A nanobody against a Pseudomonas acyl carrier protein

How do you hold on to a small, acidic protein by the side of a helix? The site here mixes hydrophobic side chains with carboxylates and hydroxyls, so a binder has to cover the greasy parts without stranding the polar groups beside them. Our target is an acyl carrier protein from Pseudomonas, and our binder is a nanobody of 118 residues. No binding is measured here: every structure is a prediction, and every outcome is inferred from those structures.

The target sequence is: MSNTILRLIEESMEADENTVSLGQVLEWDSIAVVTFMALVDERLGKTISADRLNKCETVDEVVELVAA

The starting nanobody is: QVQLVETGGGLVQPGGSLKLSCAASGSISSFSMVGWYRQAPGKQRELVATMSSSGNTYSEDSVKGRFTISRDNAKNTVYLQMNSLKPEDTAVYYCNAIRVRGRPQHYWGQGTQVTVSS

Predicted starting complex, target first:
Amino acid sequence: MSNTILRLIEESMEADENTVSLGQVLEWDSIAVVTFMALVDERLGKTISADRLNKCETVDEVVELVAA
Amino acid sequence: QVQLVETGGGLVQPGGSLKLSCAASGSISSFSMVGWYRQAPGKQRELVATMSSSGNTYSEDSVKGRFTISRDNAKNTVYLQMNSLKPEDTAVYYCNAIRVRGRPQHYWGQGTQVTVSS
């Protein structure tokens, strides 16, 4: 689960594979946030709130939000 | 190739309403997310509202309760109903669509100007 979510974060930011890891501070713009929501909905069948996602400061927080 | 074309912008008084339309050249049901962004002069483009393929919507706090995103799949059109307009809503409004079957692909319209002034 965690690796799957990390790969989706990378795709949303157009980052190279294996460049996003737990423990990182996450800085992403609203376009990346919306892209991530779309990926999570399409690939995992989950709806996550942009409000909650925008409050995440770290990769770990994003992973926890999606896994909940 | 997908093209998005916005219409419905214009000059409107404070407190007025406008409805923006975004016509897509392809089926909008193929998009995972559709949405509206806006950009005021000298500012960064900011998110206004989004709608997922399942119909879930989100709106930024600054427009929540005043703006409503909707779509008509049969007409391949996304809408933004804007009520209680304020001068700070003045911006170019852009339609956006995202397809994620494969790598994420973004599609943008050319924008339509909305000016709120007395």

Numbering runs sequentially along each chain and follows no antibody scheme. At the start, the nanobody's M33 in CDR1 lies against the target's V34, M37 and A38. CDR2 reaches the target's T47, A50 and D51, CDR3 runs from V34 to R43, and the framework covers I31. Every mutation is in the nanobody, and each design is built on the running best and compared with it.

1. We begin in CDR3 with V100W, which is predicted to bind much more weakly. Valine sits against the target's A38, L39 and E42. Tryptophan keeps L39, reaches T35 and hydrogen-bonds to E42, but leaves A38. Although new contacts form in CDR2, the nanobody's G102 loses its backbone hydrogen bond to R43, and K64 its salt bridge to D51. The large ring probably forces the nanobody to sit differently.

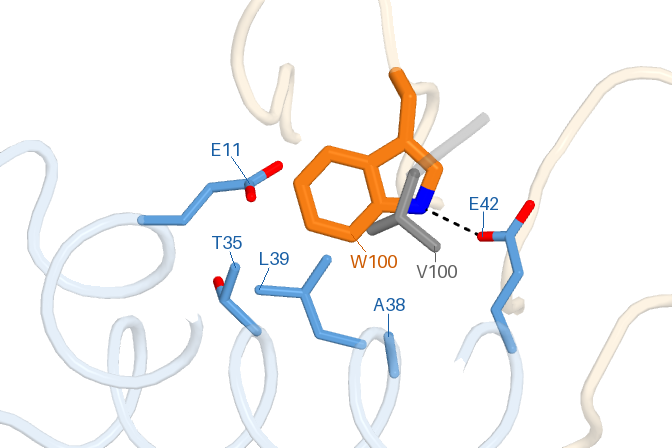
V100W with the target's T35, A38, L39 and E42, showing the old side chain in gray, the new one in orange and target residues in blue. Each close-up shows one of several predicted models, with close polar atoms joined by dashes; the text counts only contacts that most of the models share.

2. With V100G, computed binding goes down. Glycine has no side chain to fill valine's place and only grazes the target's L39, E42 and R43. The nanobody's S32 and S53 pick up hydrogen bonds to E42 and D41, but these apparently cannot replace the packing.

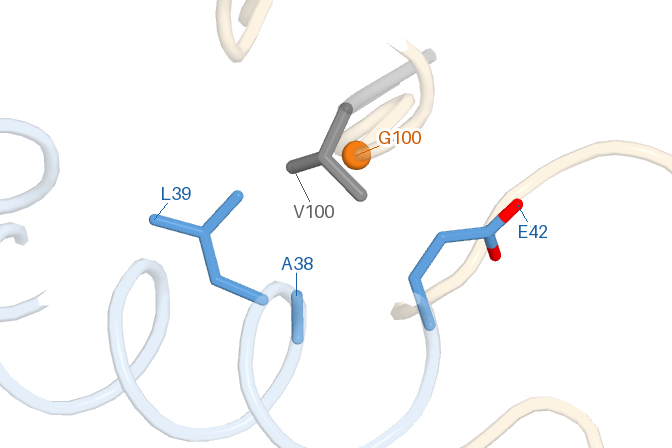
V100G with the target's A38, L39 and E42.

3. P104R, also in CDR3, is predicted to weaken binding. Proline rests on the target's T35 and L39. Arginine trades that for a salt bridge to E14 and a hydrogen bond to the backbone of E11, while G102 lets go of R43. A positive charge sounds attractive on an acidic target, but proline's packing and stiffness seem to be worth more.

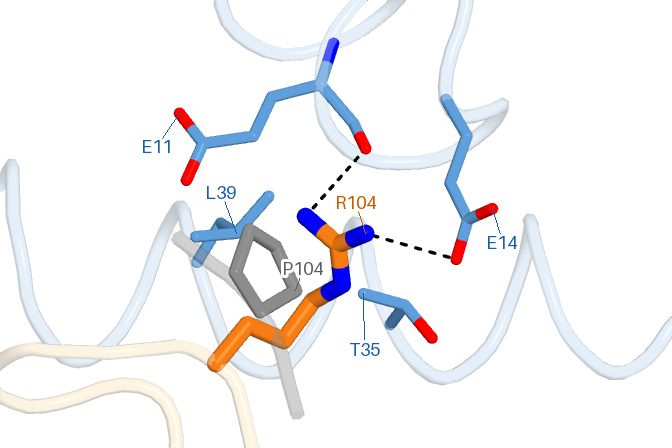
P104R with the target's E11, E14, T35 and L39.

4. Y58W+V100A leaves predicted binding about the same. In CDR2, tryptophan stays on the target's A50 and hydrogen-bonds to D51, where tyrosine packs. In CDR3, alanine still reaches A38, L39 and E42. Both may be tolerated, or one may offset the other. The starting design remains the running best.

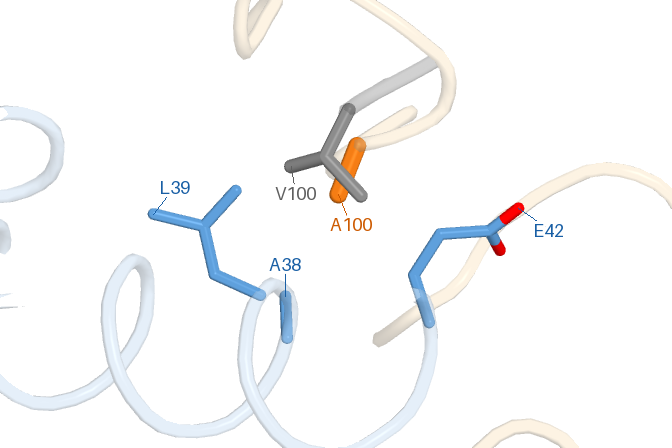
V100A with the target's A38, L39 and E42.

5. For R101G in CDR3, predicted binding is essentially unchanged. Arginine only brushes the target's E42, and glycine makes no lasting contact, so there seems to be little to lose.

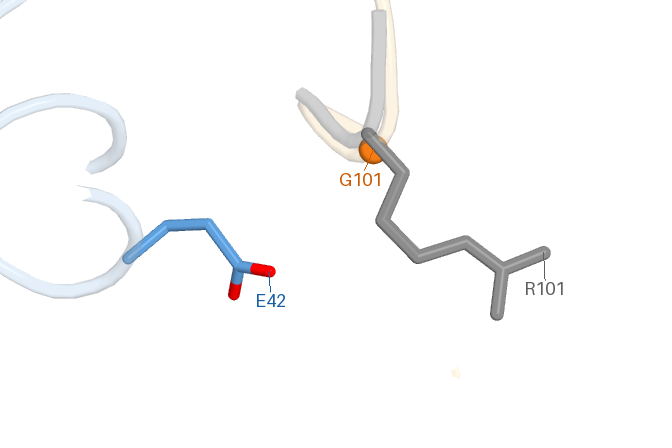
R101G with the target's E42.

6. Y58R is predicted to bind more weakly. Tyrosine lies on the target's A50 and D51, whereas arginine moves to S49 and forms no salt bridge with D51. The nanobody's K64 also loses its bridge to that aspartate, and its E60 comes close, like charge against like. This spot appears to suit a hydrophobic surface better than a flexible cation.

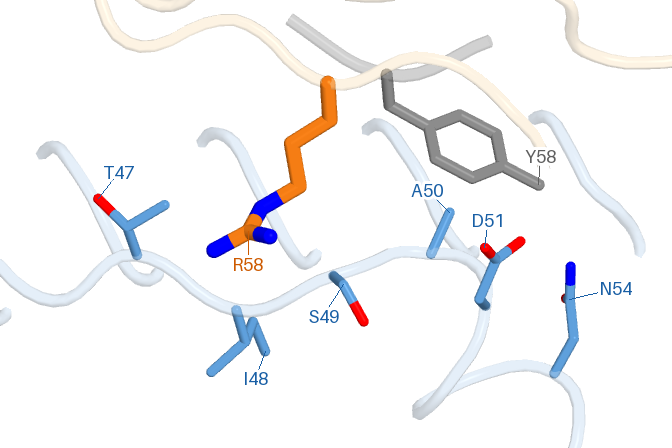
Y58R with the target's S49, A50 and D51.

7. With S32G in CDR1, predicted binding is improved. Serine packs against the target's A38, which glycine hardly reaches. Elsewhere, the nanobody's I98 gains contact with T35 and Y58 slips off D51. The nanobody may settle a little differently, but the contacts do not really explain the gain. This design becomes the running best.

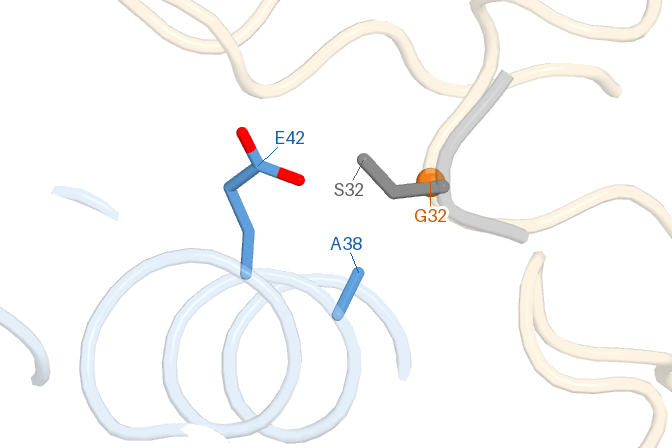
S32G with the target's A38 and E42.

8. S54Y, in CDR2, lowers computed binding. Serine is at the margin of the target's D41 and T47. Tyrosine packs against D41, while the nanobody's P104 loses a contact with E11. Covering a carboxylate with a ring, without giving it a hydrogen bond, may cost more than it returns.

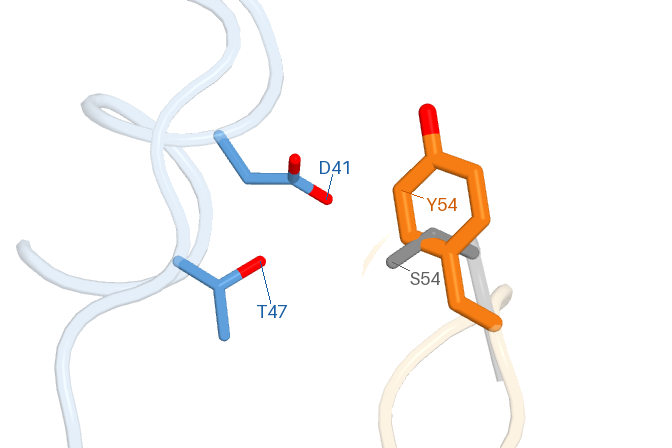
S54Y with the target's D41 and T47.

9. Computed binding goes down sharply with V100Q. Glutamine touches the target's A38, L39 and E42, just as valine does, and adds a hydrogen bond to the backbone of A38. On contacts alone you would expect a gain. A plausible reading is that a long, polar side chain fits badly in a tight, largely hydrophobic space.

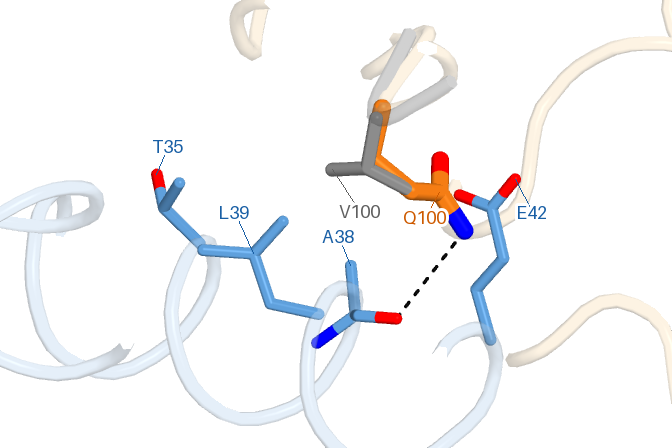
V100Q with the target's A38, L39 and E42.

10. Y58F makes no real difference to predicted binding. Phenylalanine keeps tyrosine's contact with the target's A50 and also touches D51. The hydroxyl therefore looks dispensable, and the running best keeps its tyrosine.

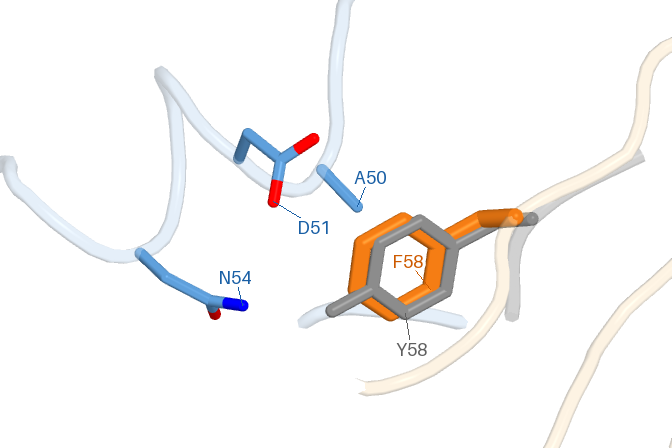
Y58F with the target's A50 and D51.

11. With G32V, predicted binding holds about level. Valine packs on the target's A38 and D41, but the nanobody's M33 loses V34, I98 shifts from T35 to A38, and N56 loses a hydrogen bond to T47. Gains and losses may cancel. Since valine does about as well as glycine, small size alone cannot account for glycine's advantage over serine.

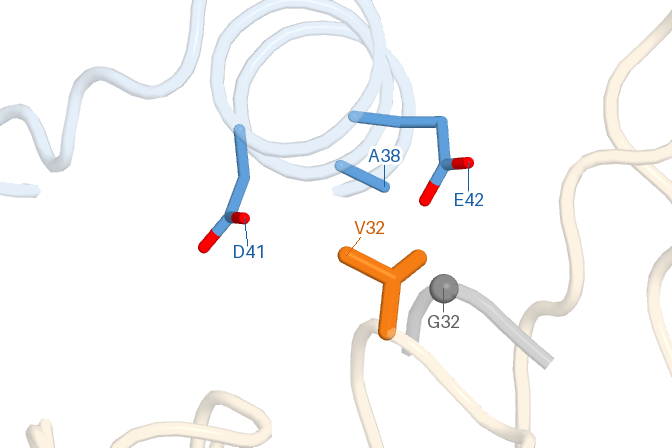
G32V with the target's A38 and D41.

12. S52G, in CDR2, leaves computed binding much as it is. Serine only skims the target's D41, and glycine has no stable contact. The hydrogen bond from the nanobody's N56 to T47 disappears too, which suggests that neither it nor this serine contributes much.

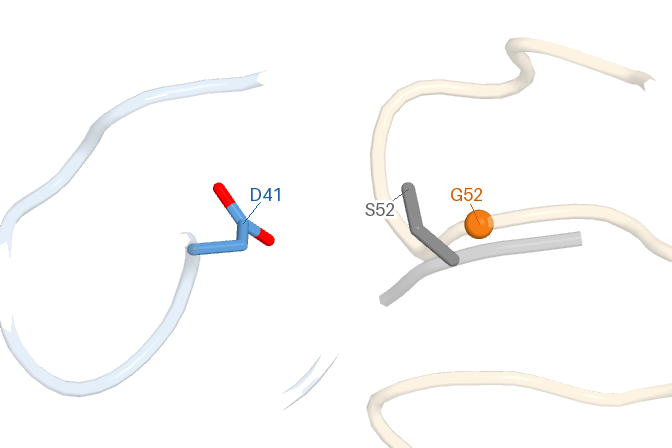
S52G with the target's D41.

13. V100I is predicted to bind more weakly. Isoleucine meets the same target residues as valine, A38, L39 and E42, so the contacts offer no explanation. Taken with tryptophan and glutamine, the result suggests that there is no room here for anything larger than valine.

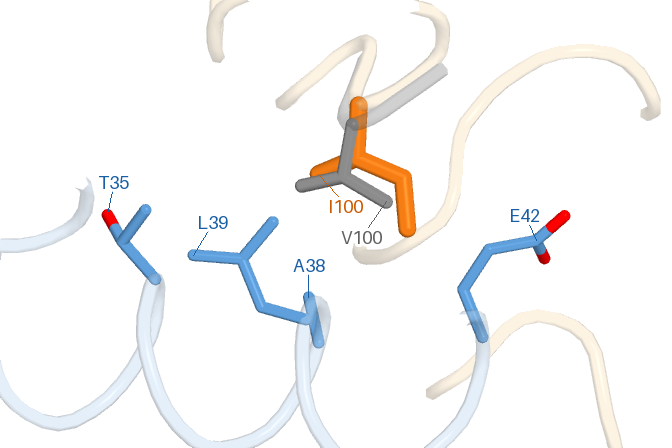
V100I with the target's A38, L39 and E42.

14. We return to R101G, now with G32 in place, and predicted binding is about unchanged. This time arginine has a salt bridge to the target's E42, which glycine gives up. The pair may be exposed to water, where such a bridge is often worth little.

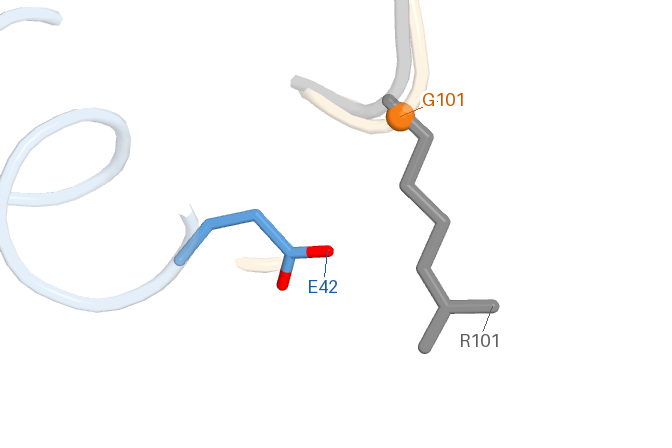
R101G with the target's E42.

15. M33L+I98Q is predicted to weaken binding greatly. In the running best, M33 covers the target's V34, M37 and A38, and I98 in CDR3 covers V34 and T35. The mutant has no reliably predicted placement, so we cannot read its contacts. Disturbing both residues over V34 may undo the hydrophobic centre, but we cannot assign the loss to either mutation.

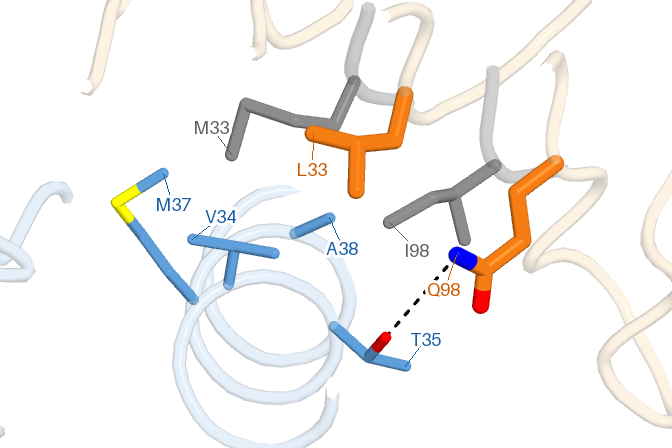
M33L+I98Q with the target's V34, T35, M37 and A38.

16. With M33V, predicted binding is reduced. Valine keeps the target's V34 and A38 but no longer reaches M37. Methionine's long, flexible side chain probably matters because it can span this whole patch.

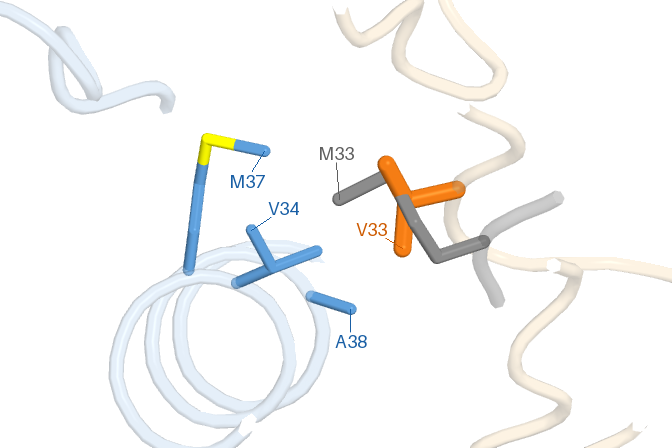
M33V with the target's V34, M37 and A38.

17. S52R+Y58I is predicted to bind more tightly. Where serine is barely in contact, arginine lies along the target's T47 and hydrogen-bonds to the backbone of I48, while the nanobody's N56 leaves T47. Isoleucine keeps tyrosine's contact with A50 and adds M37, and the framework's L47 gains a backbone hydrogen bond to the target's S30. The added packing and the bond to I48 could each help, but neither mutation is tested alone. Both enter the running best.

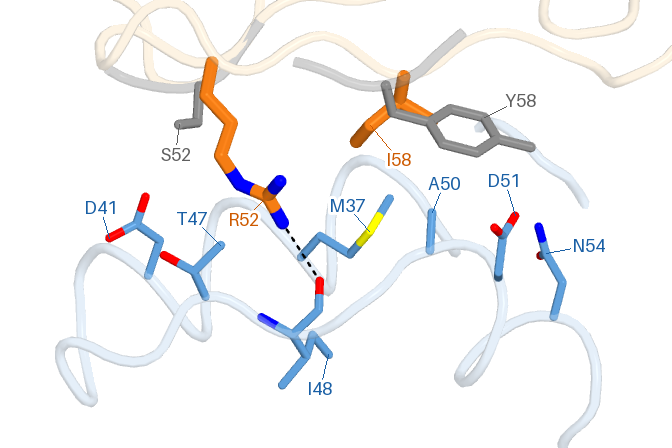
S52R+Y58I with the target's M37, T47, I48 and A50.

18. With I98L, computed binding goes up. Leucine covers the target's V34 and T35, as isoleucine does. Elsewhere, the nanobody's E46 gains a hydrogen bond to S30, and H106 now packs on I31. Moving the side chain's branch one carbon outward may let the surfaces fit more closely. This mutation is kept.

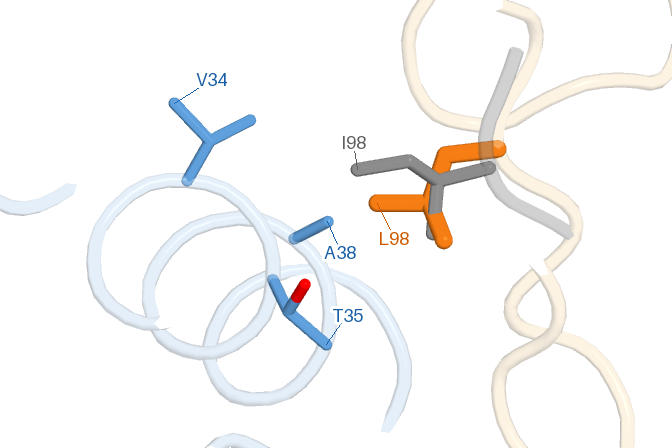
I98L with the target's V34 and T35.

The best design overall is therefore S32G+S52R+Y58I+I98L. It is predicted to bind far more tightly than the starting nanobody, and its interface is modelled with confidence.

Its sequence is: QVQLVETGGGLVQPGGSLKLSCAASGSISSFGMVGWYRQAPGKQRELVATMRSSGNTISEDSVKGRFTISRDNAKNTVYLQMNSLKPEDTAVYYCNALRVRGRPQHYWGQGTQVTVSS

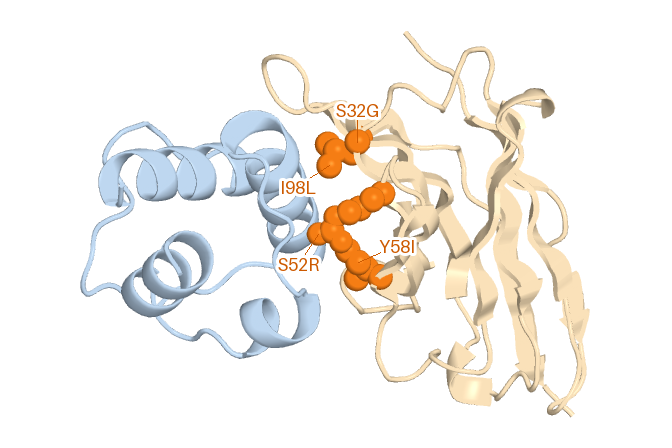
The whole final complex, with the target in pale blue, the nanobody in pale orange and the side chains that differ from the start as orange spheres.

So what does this target want? The predictions favor close hydrophobic cover of its helical face, from I31 to L39. On the nanobody, that means a long methionine at 33, leucine at 98 and proline at 104, supported by the framework's Y37, L47 and W108. Position 100 is the most demanding of those explored: valine suits it, alanine is tolerated at least alongside Y58W, and glycine and the larger residues tried all fare worse.

Toward the edge, the predictions favor a hydrophobic residue at 58 over the target's A50, with the best result from isoleucine paired with an arginine at 52 that reaches the target's backbone. Glycine is preferred to serine at 32, with valine about as good as glycine, and the arginine at 101 is dispensable. The best design also keeps polar links from the nanobody's G102 to R43, H106 to T35 and K64 to D51.

The predictions argue against crowding position 100, shortening 33 to valine, putting tyrosine at 54, and trading the packing at 58 or 104 for arginine. Even on this acidic target, an extra salt bridge or hydrogen bond seems a poor exchange for a side chain that already fits.